A phenylalanine in a loop, just ahead of a strand rich in tyrosines, marked the binding site on TsaE, a tRNA threonylcarbamoyladenosine biosynthesis protein from a Chlamydiia bacterium. The binder was a 65-residue miniprotein. All structures and outcomes described here were computed, and none was measured.

Target sequence: MSIVGLKRISKSPEEMVEIGREIGRLLPKDSTVCLEGELGAGKTTLVKGIVSEITTLPIHEVNSPTFTYLNIYEGRSAVYHFDCYRLSSAEEFLQLGLDDYFGALCLIEWPSRISSLLPNKRVHITIHHLEGERREVQYEEYSI

Starting binder: MSERDKRIRAKVERLLRRARESGLFEDIEVRRYETEDGVVVYEIIMVPKDKEKNPPGINIYHDLR

Modelled complex:
């Protein structure tokens, strides 16, 4: 059951970052955050806003984990940013021990690759393409 | 060095050991740096041997910055 619903429209990368900052202020402590959207939807740009808000990092210091599986940001609190695009299975995630980081704030791109490992209590953020440069960001909290 | 940083470092070292032992990767690298504001960042880079894991149009998801 979704507890909170939020929708925002972004018309630029700068607006996407600001939506990310707003989400960073809303996220439950130590939540599991599933980032959904097609390649090129703006997931990493949104993450820049989220991470910057939570850690006070400048935007340019939040990088894509494109050739990484995990970026860790340790500031006032720890943020773990996973990109599961390159994983072939949830079993690889476990073999690498990546579940050691659960229990803290986790931002997970391509969460379907590890769907069997996701807790019922989680946040889903979905980015949909609209016309042109526009994107729709949908935020939903799940507790069951 | 904080106790949280020590714990994170230990977890990263375990991850690297598991990744090396898995035989799945042709290259494994950790980049660690601290910002002027005291935020510690770890970037854990693992390049898979299996080329089918490389995304088509590999620059697309890099260019959203």
């Amino acid at each position: 059951m979704s507890i909170v619903g939020l929708k925002r429209i972004s018309k630029s990368p700068e607006e996407m970052v600001e939506i990310g900052r707003e989400i960073g202020r809303l996220l439950p402590k130590d939540s599991t955050v599933c980032l959904e959207g097609e390649l090129g939807a703006g997931k990493t740009t949104l993450v820049k806003g989220i991470v910057s808000e939570i850690t006070t990092l400048p935007i340019h210091e939040v990088n894509s984990p494109t050739f990484t599986y995990l970026n860790i940001y340790e500031g006032r609190s720890a943020v773990y940013h996973f990109d599961c695009y390159r994983l072939s299975s949830a079993e690889e995630f476990l073999q690498l021990g990546l579940d050691d980081y659960f229990g803290a704030l986790c931002l997970i791109e391509w969460p379907s690759r590890i769907s069997s490992l996701l807790p019922n209590k989680r946040v889903h953020i979905t980015i949909h393409h609209l016309e042109g440069e526009r994107r729709e960001v949908q935020y939903e909290e799940y507790s069951i | 060095m904080s106790e949280r940083d020590k714990r994170i470092r230990a977890k990263v070292e375990r991850l690297l050991r598991r990744a090396r032992e898995s035989g799945l990767f042709e290259d494994i690298e950790v980049r660690r740096y601290e910002t002027e504001d005291g935020v510690v960042v770890y970037e854990i880079i693992m390049v898979p041997k299996d080329k089918e894991k490389n995304p088509p149009g590999i620059n697309i998801y890099h260019d959203l910055r």

The binder's second strand paired with the target's backbone from F67 to E74. Its first helix lay against target L96, L98 and Y101, and a loop reached toward target Y85, R86 and E92. Each design was made from, and compared with, the best one so far, called the template.

## Design 1: K53R

K53R pushed predicted binding upward. The lysine, in the binder's loop, had formed a salt bridge with target E92. Arginine kept that bridge, packed against target R86 and hydrogen-bonded to its backbone. Its broad guanidinium group probably let it serve both partners, and this design became the template.

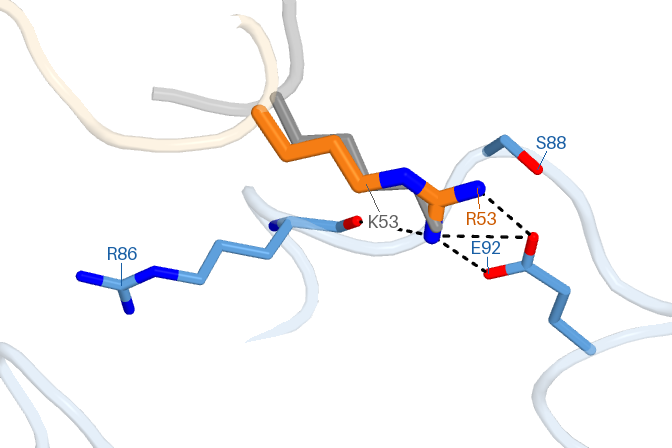
K53R near target R86, S88 and E92, with the old side chain in gray, the new one in orange and target residues in blue. Only one of the repeated predictions is pictured each time, with dashes for its possible hydrogen bonds; the text counts only contacts that most of the models share.

## Design 2: R53Y

For R53Y, the predicted consequence was much worse binding. Tyrosine made no lasting contact with the target, giving up both E92 and R86. The binder shifted, and its P55 left target Y85. The position appeared to need a long, positive side chain, so arginine stayed.

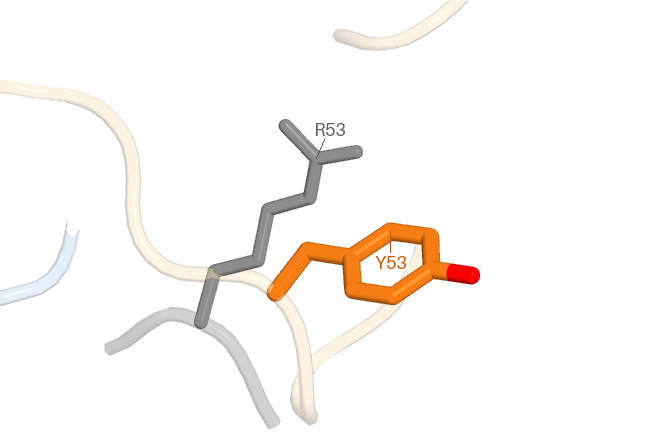
Close-up of R53Y on the binder.

## Design 3: L15E and D37T

Together, L15E and D37T weakened the modelled interaction. In the first helix, L15 had rested on target L96 and L98. Glutamate kept L98 and gained packing and a hydrogen bond with Y101, but lost L96. Loop position 37 only grazed the target before and after, while binder E43 lost its hydrogen bond to target N63. A charge beside leucines was a plausible cost, although the mutations were not separated. Neither was kept.

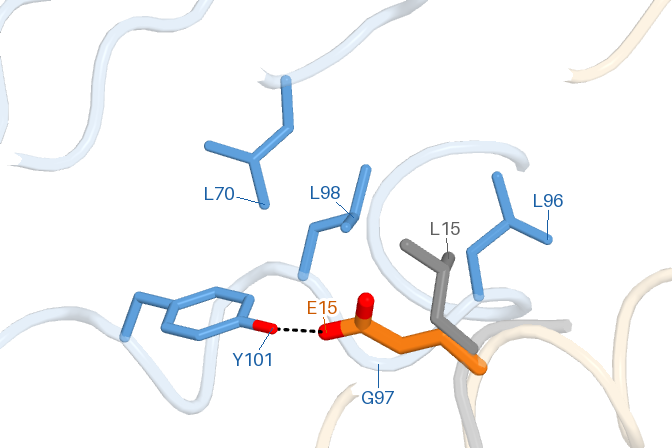
L15E with target L70, L96, L98 and Y101.

## Design 4: P55I

When P55I was introduced, the predicted complex was far weaker. The loop proline had packed against target Y85 and R86, whereas isoleucine found no steady partner. The binder moved, and its R53 lost hold of R86. Proline's ring restricts the backbone and may have shaped the loop for these contacts. The template was unchanged.

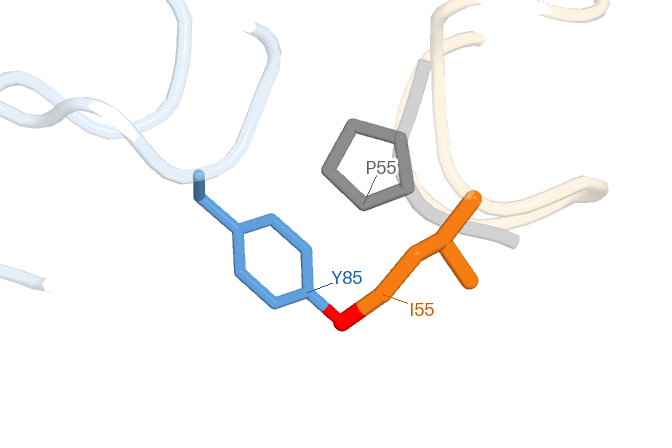
P55I beside target Y85.

## Design 5: M46A and N54H

In short, the prediction for M46A with N54H was far worse. M46, on the pairing strand, had lain against target Y69, and N54, in the loop, had hydrogen-bonded to target R86. The variant could not be placed reliably on the target, so its contacts were unknown. Either mutation could have been responsible, and both were dropped.

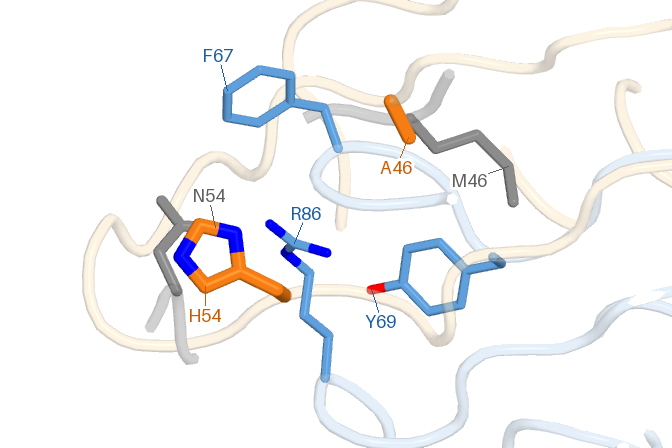
M46A and N54H with target F67, Y69 and R86.

## Design 6: I58R

I58R left predicted binding about where it was. Isoleucine at this loop position had packed against target F67, and arginine did too, presumably through the hydrocarbon part of its side chain. The charge found no partner, and the template kept isoleucine.

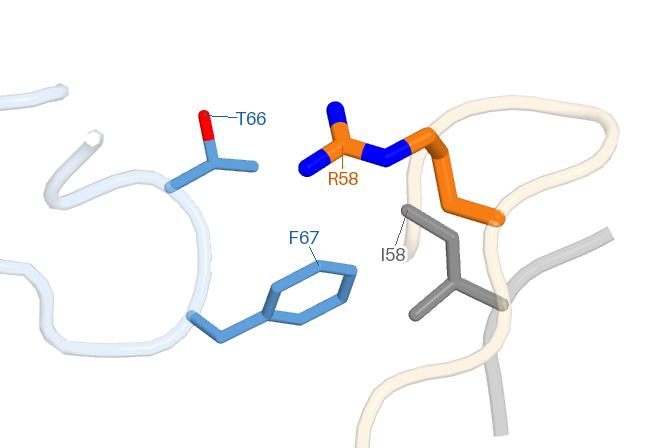
I58R near target T66 and F67.

## Design 7: L15W and F25W

With L15W and F25W, computed binding worsened sharply. Binder L15 had contacted target L96 and L98, and F25, in a loop, had contacted Y69 and L96. With two tryptophans, no dependable binding arrangement emerged. Crowding around L96 was a possible cause, though neither mutation could be blamed individually. The pair was discarded.

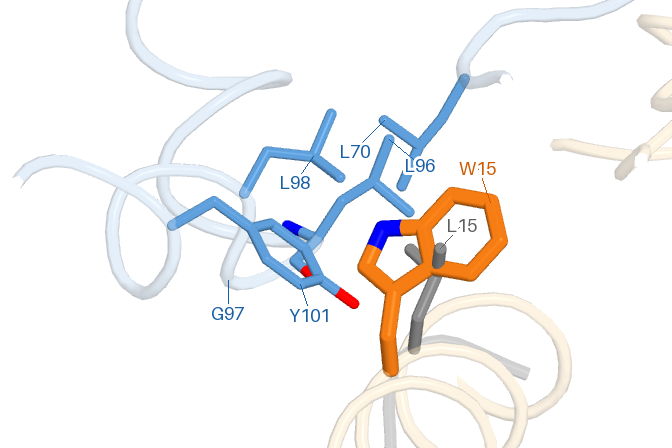
L15W with target L70, L96, L98 and Y101.

## Design 8: N54G

N54G greatly weakened the predicted interaction. Glycine removed the hydrogen bond to target R86, and the binder shifted. Its R53 also lost R86 and its R14 lost a salt bridge with target D100, although V41 gained contact with target L57. Asparagine probably both anchored the loop and limited its flexibility, and it was retained.

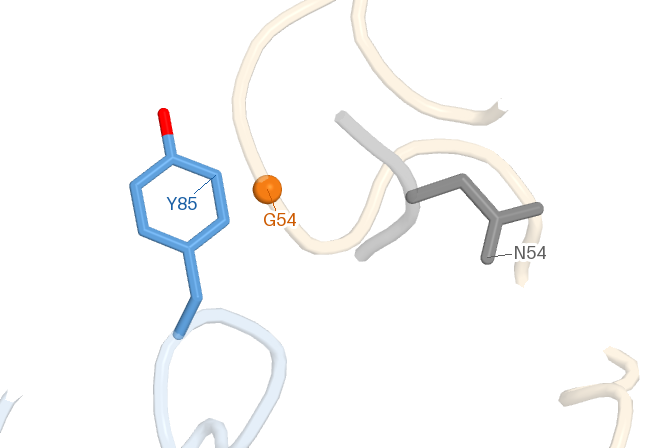
N54G near target Y85.

## Design 9: L15F

With L15F in place, the modelled complex was weaker. Phenylalanine touched target L96 and L98 just as leucine had, but binder I44 lost its packing on target I72. The rigid ring may have disturbed the fit nearby, showing why hydrophobicity alone could be a poor guide. Leucine stayed.

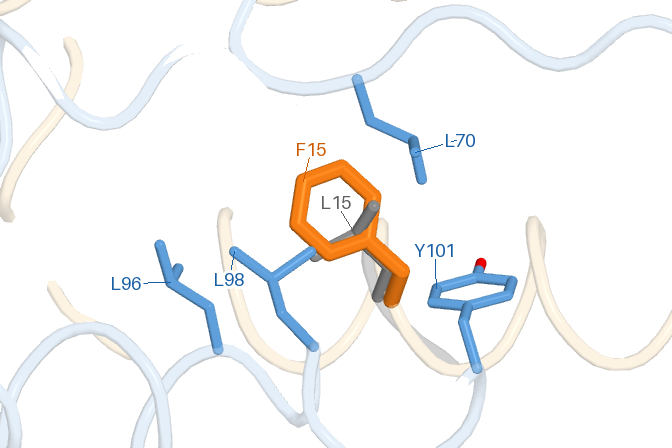
L15F among target L70, L96, L98 and Y101.

## Design 10: R4K

In a word, the prediction for R4K was neutral. Near the start of the first helix, lysine preserved the packing on target E74 and the hydrogen bonds to the backbone of G75 and R76. It lost the salt bridge with E74, which apparently contributed little. The mutation was not adopted.

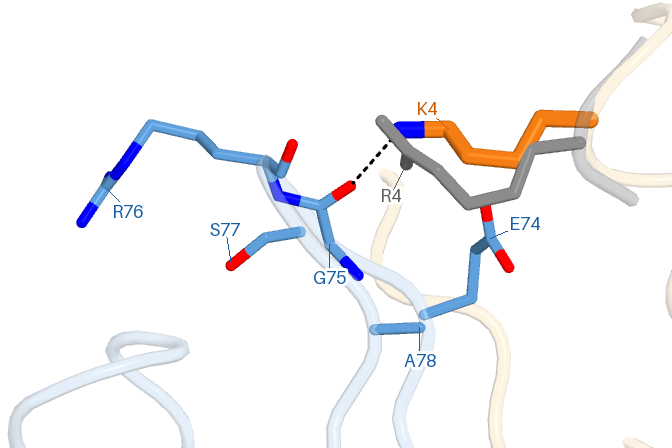
R4K with target E74, G75, R76 and S77.

## Design 11: R4H

R4H moved predicted binding in neither direction. Histidine packed on target E74 and hydrogen-bonded to it, but the salt bridge and the bonds to G75 and R76 disappeared, as did the backbone hydrogen bond from binder D5 to E74. Position 4 thus seemed tolerant of different polar residues. Arginine remained.

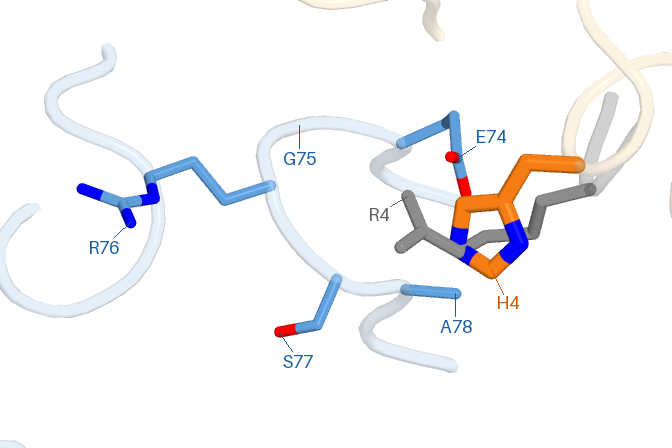
R4H with target E74, G75, R76 and S77.

## Design 12: L24F and I58L

Under L24F and I58L, computed binding held roughly steady. Both loop residues widened their contacts: F24 added target Q95 to E92, and L58 added target T66 to F67. The new partners were polar and perhaps offered little to hydrophobic side chains. The template stood.

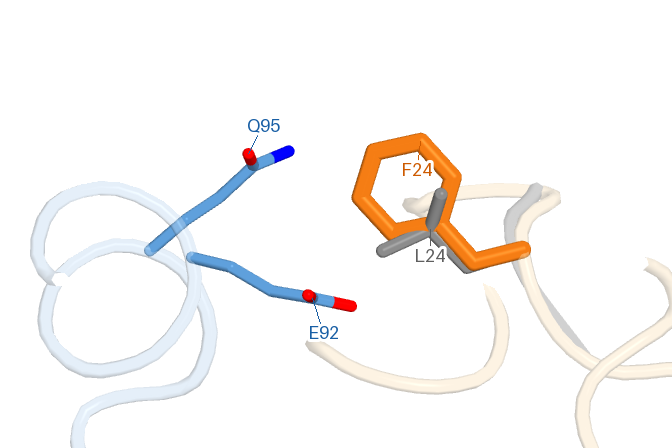
L24F beside target E92 and Q95.

## Design 13: I44R

I44R severely weakened the predicted interaction. In the middle of the pairing strand, I44 had made backbone hydrogen bonds with target Y69 and L70 and packed on L70 and I72. The arginine variant had no trustworthy placement. It probably forced a charge into a hydrophobic patch and gave up a branched residue well suited to a strand. It was set aside.

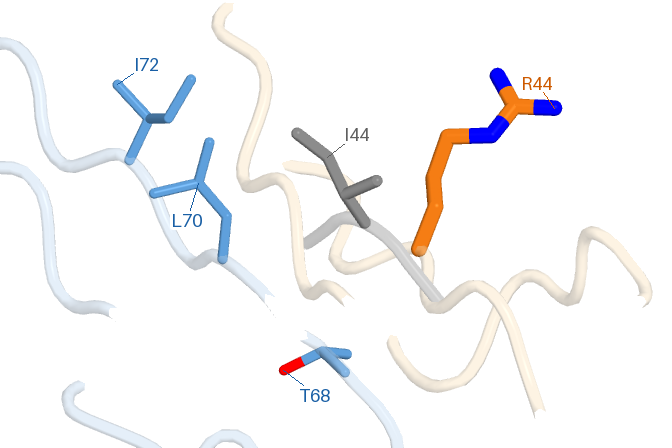
I44R with target T68, L70 and I72.

## Design 14: P55A

When P55A was introduced, the complex was predicted to be much weaker. Alanine lost target Y85 and only brushed R86, and the salt bridge from binder R14 to target D100 disappeared. Since both larger and smaller replacements had fared badly, proline's shape and rigidity seemed to matter more than size. Proline stayed.

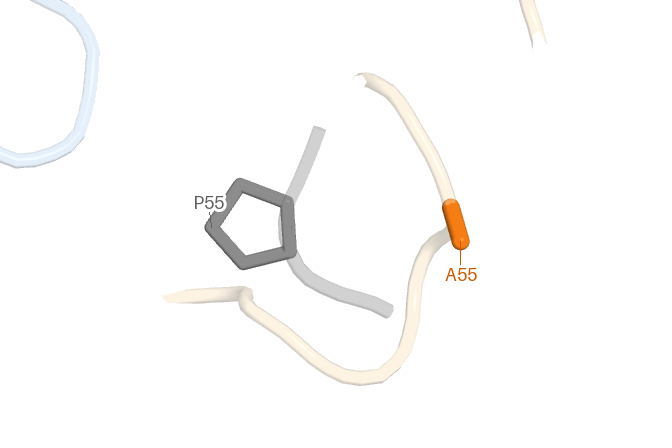
Close-up of P55A on the binder.

## Design 15: L15M

The computed verdict on L15M was neutral. Methionine kept target L98 but not L96, and binder R18 lost its salt bridge with target D100. A flexible, nonpolar chain of about leucine's size apparently fitted where phenylalanine had not. The template kept leucine.

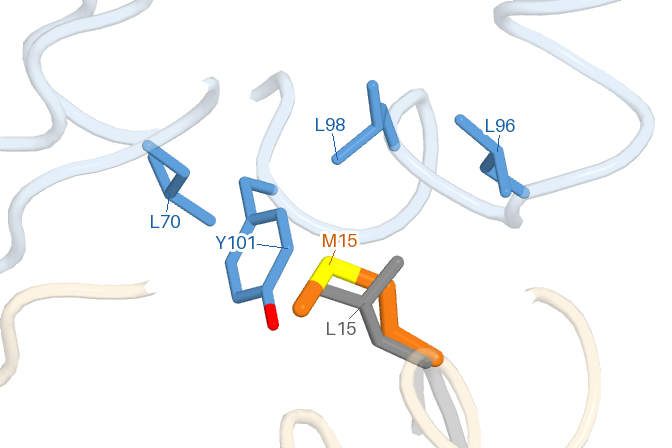
L15M among target L70, L96, L98 and Y101.

## Design 16: D5S

D5S raised predicted binding. In the first helix, aspartate had made a backbone hydrogen bond with target E74 while holding its own negative charge close to that glutamate. Serine kept the bond and added another, and binder R4 moved its packing from E74 to target S77. Replacing repulsion with a hydrogen bond probably explained the gain. This design became the template.

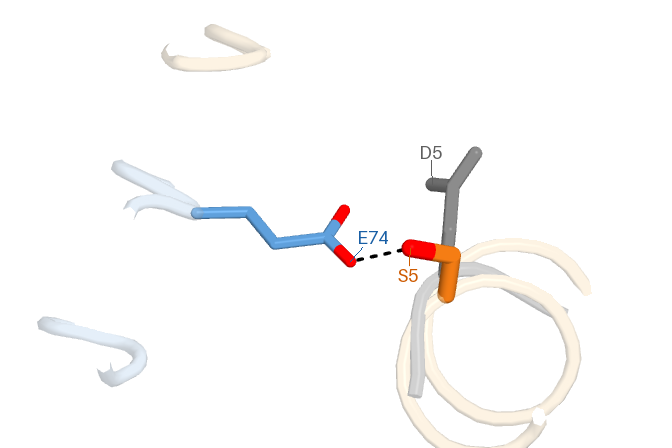
D5S beside target E74.

## Design 17: L24T and D37E

With L24T and D37E, modelled binding improved. Threonine largely gave up leucine's contact with target E92. In the loop before the pairing strand, D37 had only skimmed target T56 and P58, whereas the longer glutamate packed on L57 and P58, despite approaching the like charge of E61. Binder E43 and I45 gained packing on target P65 while losing N63 and T68, respectively. Binder K11 gained packing on target D100 and lost a backbone hydrogen bond with Y101. Neither mutation could be credited alone, and both were kept.

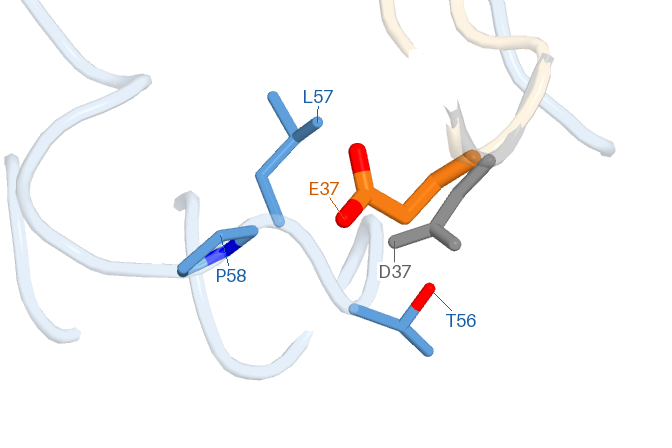
D37E with target T56, L57 and P58.

## What the target favored

Design 17 was the best overall. It carried D5S, L24T, D37E and K53R, was predicted to bind far better than the starting design, and had a confidently modelled interface.

Final binder: MSERSKRIRAKVERLLRRARESGTFEDIEVRRYETEEGVVVYEIIMVPKDKERNPPGINIYHDLR

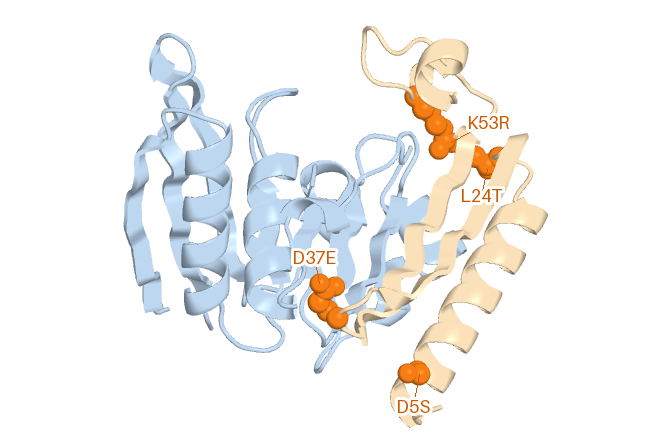
The final complex, with the target in pale blue, the binder in pale orange and side chains that differ from the start as orange spheres.

The predictions favored a binder strand, V40 to M46, paired with the target's backbone, with hydrophobic I44 against target L70 and I72. Beside it, they favored leucine or methionine at binder position 15, facing the target's L96 and L98 patch. Binder F25 and M46 covered target Y69, although neither was tested alone.

The binder's loop at 53 to 55 was especially demanding. The models preferred arginine at 53 to span target E92 and R86, asparagine at 54 to hydrogen-bond with R86, and proline at 55 against Y85. At position 5, they preferred a small, neutral hydrogen-bonding residue facing target E74. Positions 4, 24 and 58 appeared more forgiving.

The predictions argued against a positive charge at 44, an aromatic ring at 15 or 53, an acid at 5, and replacement of N54 or P55.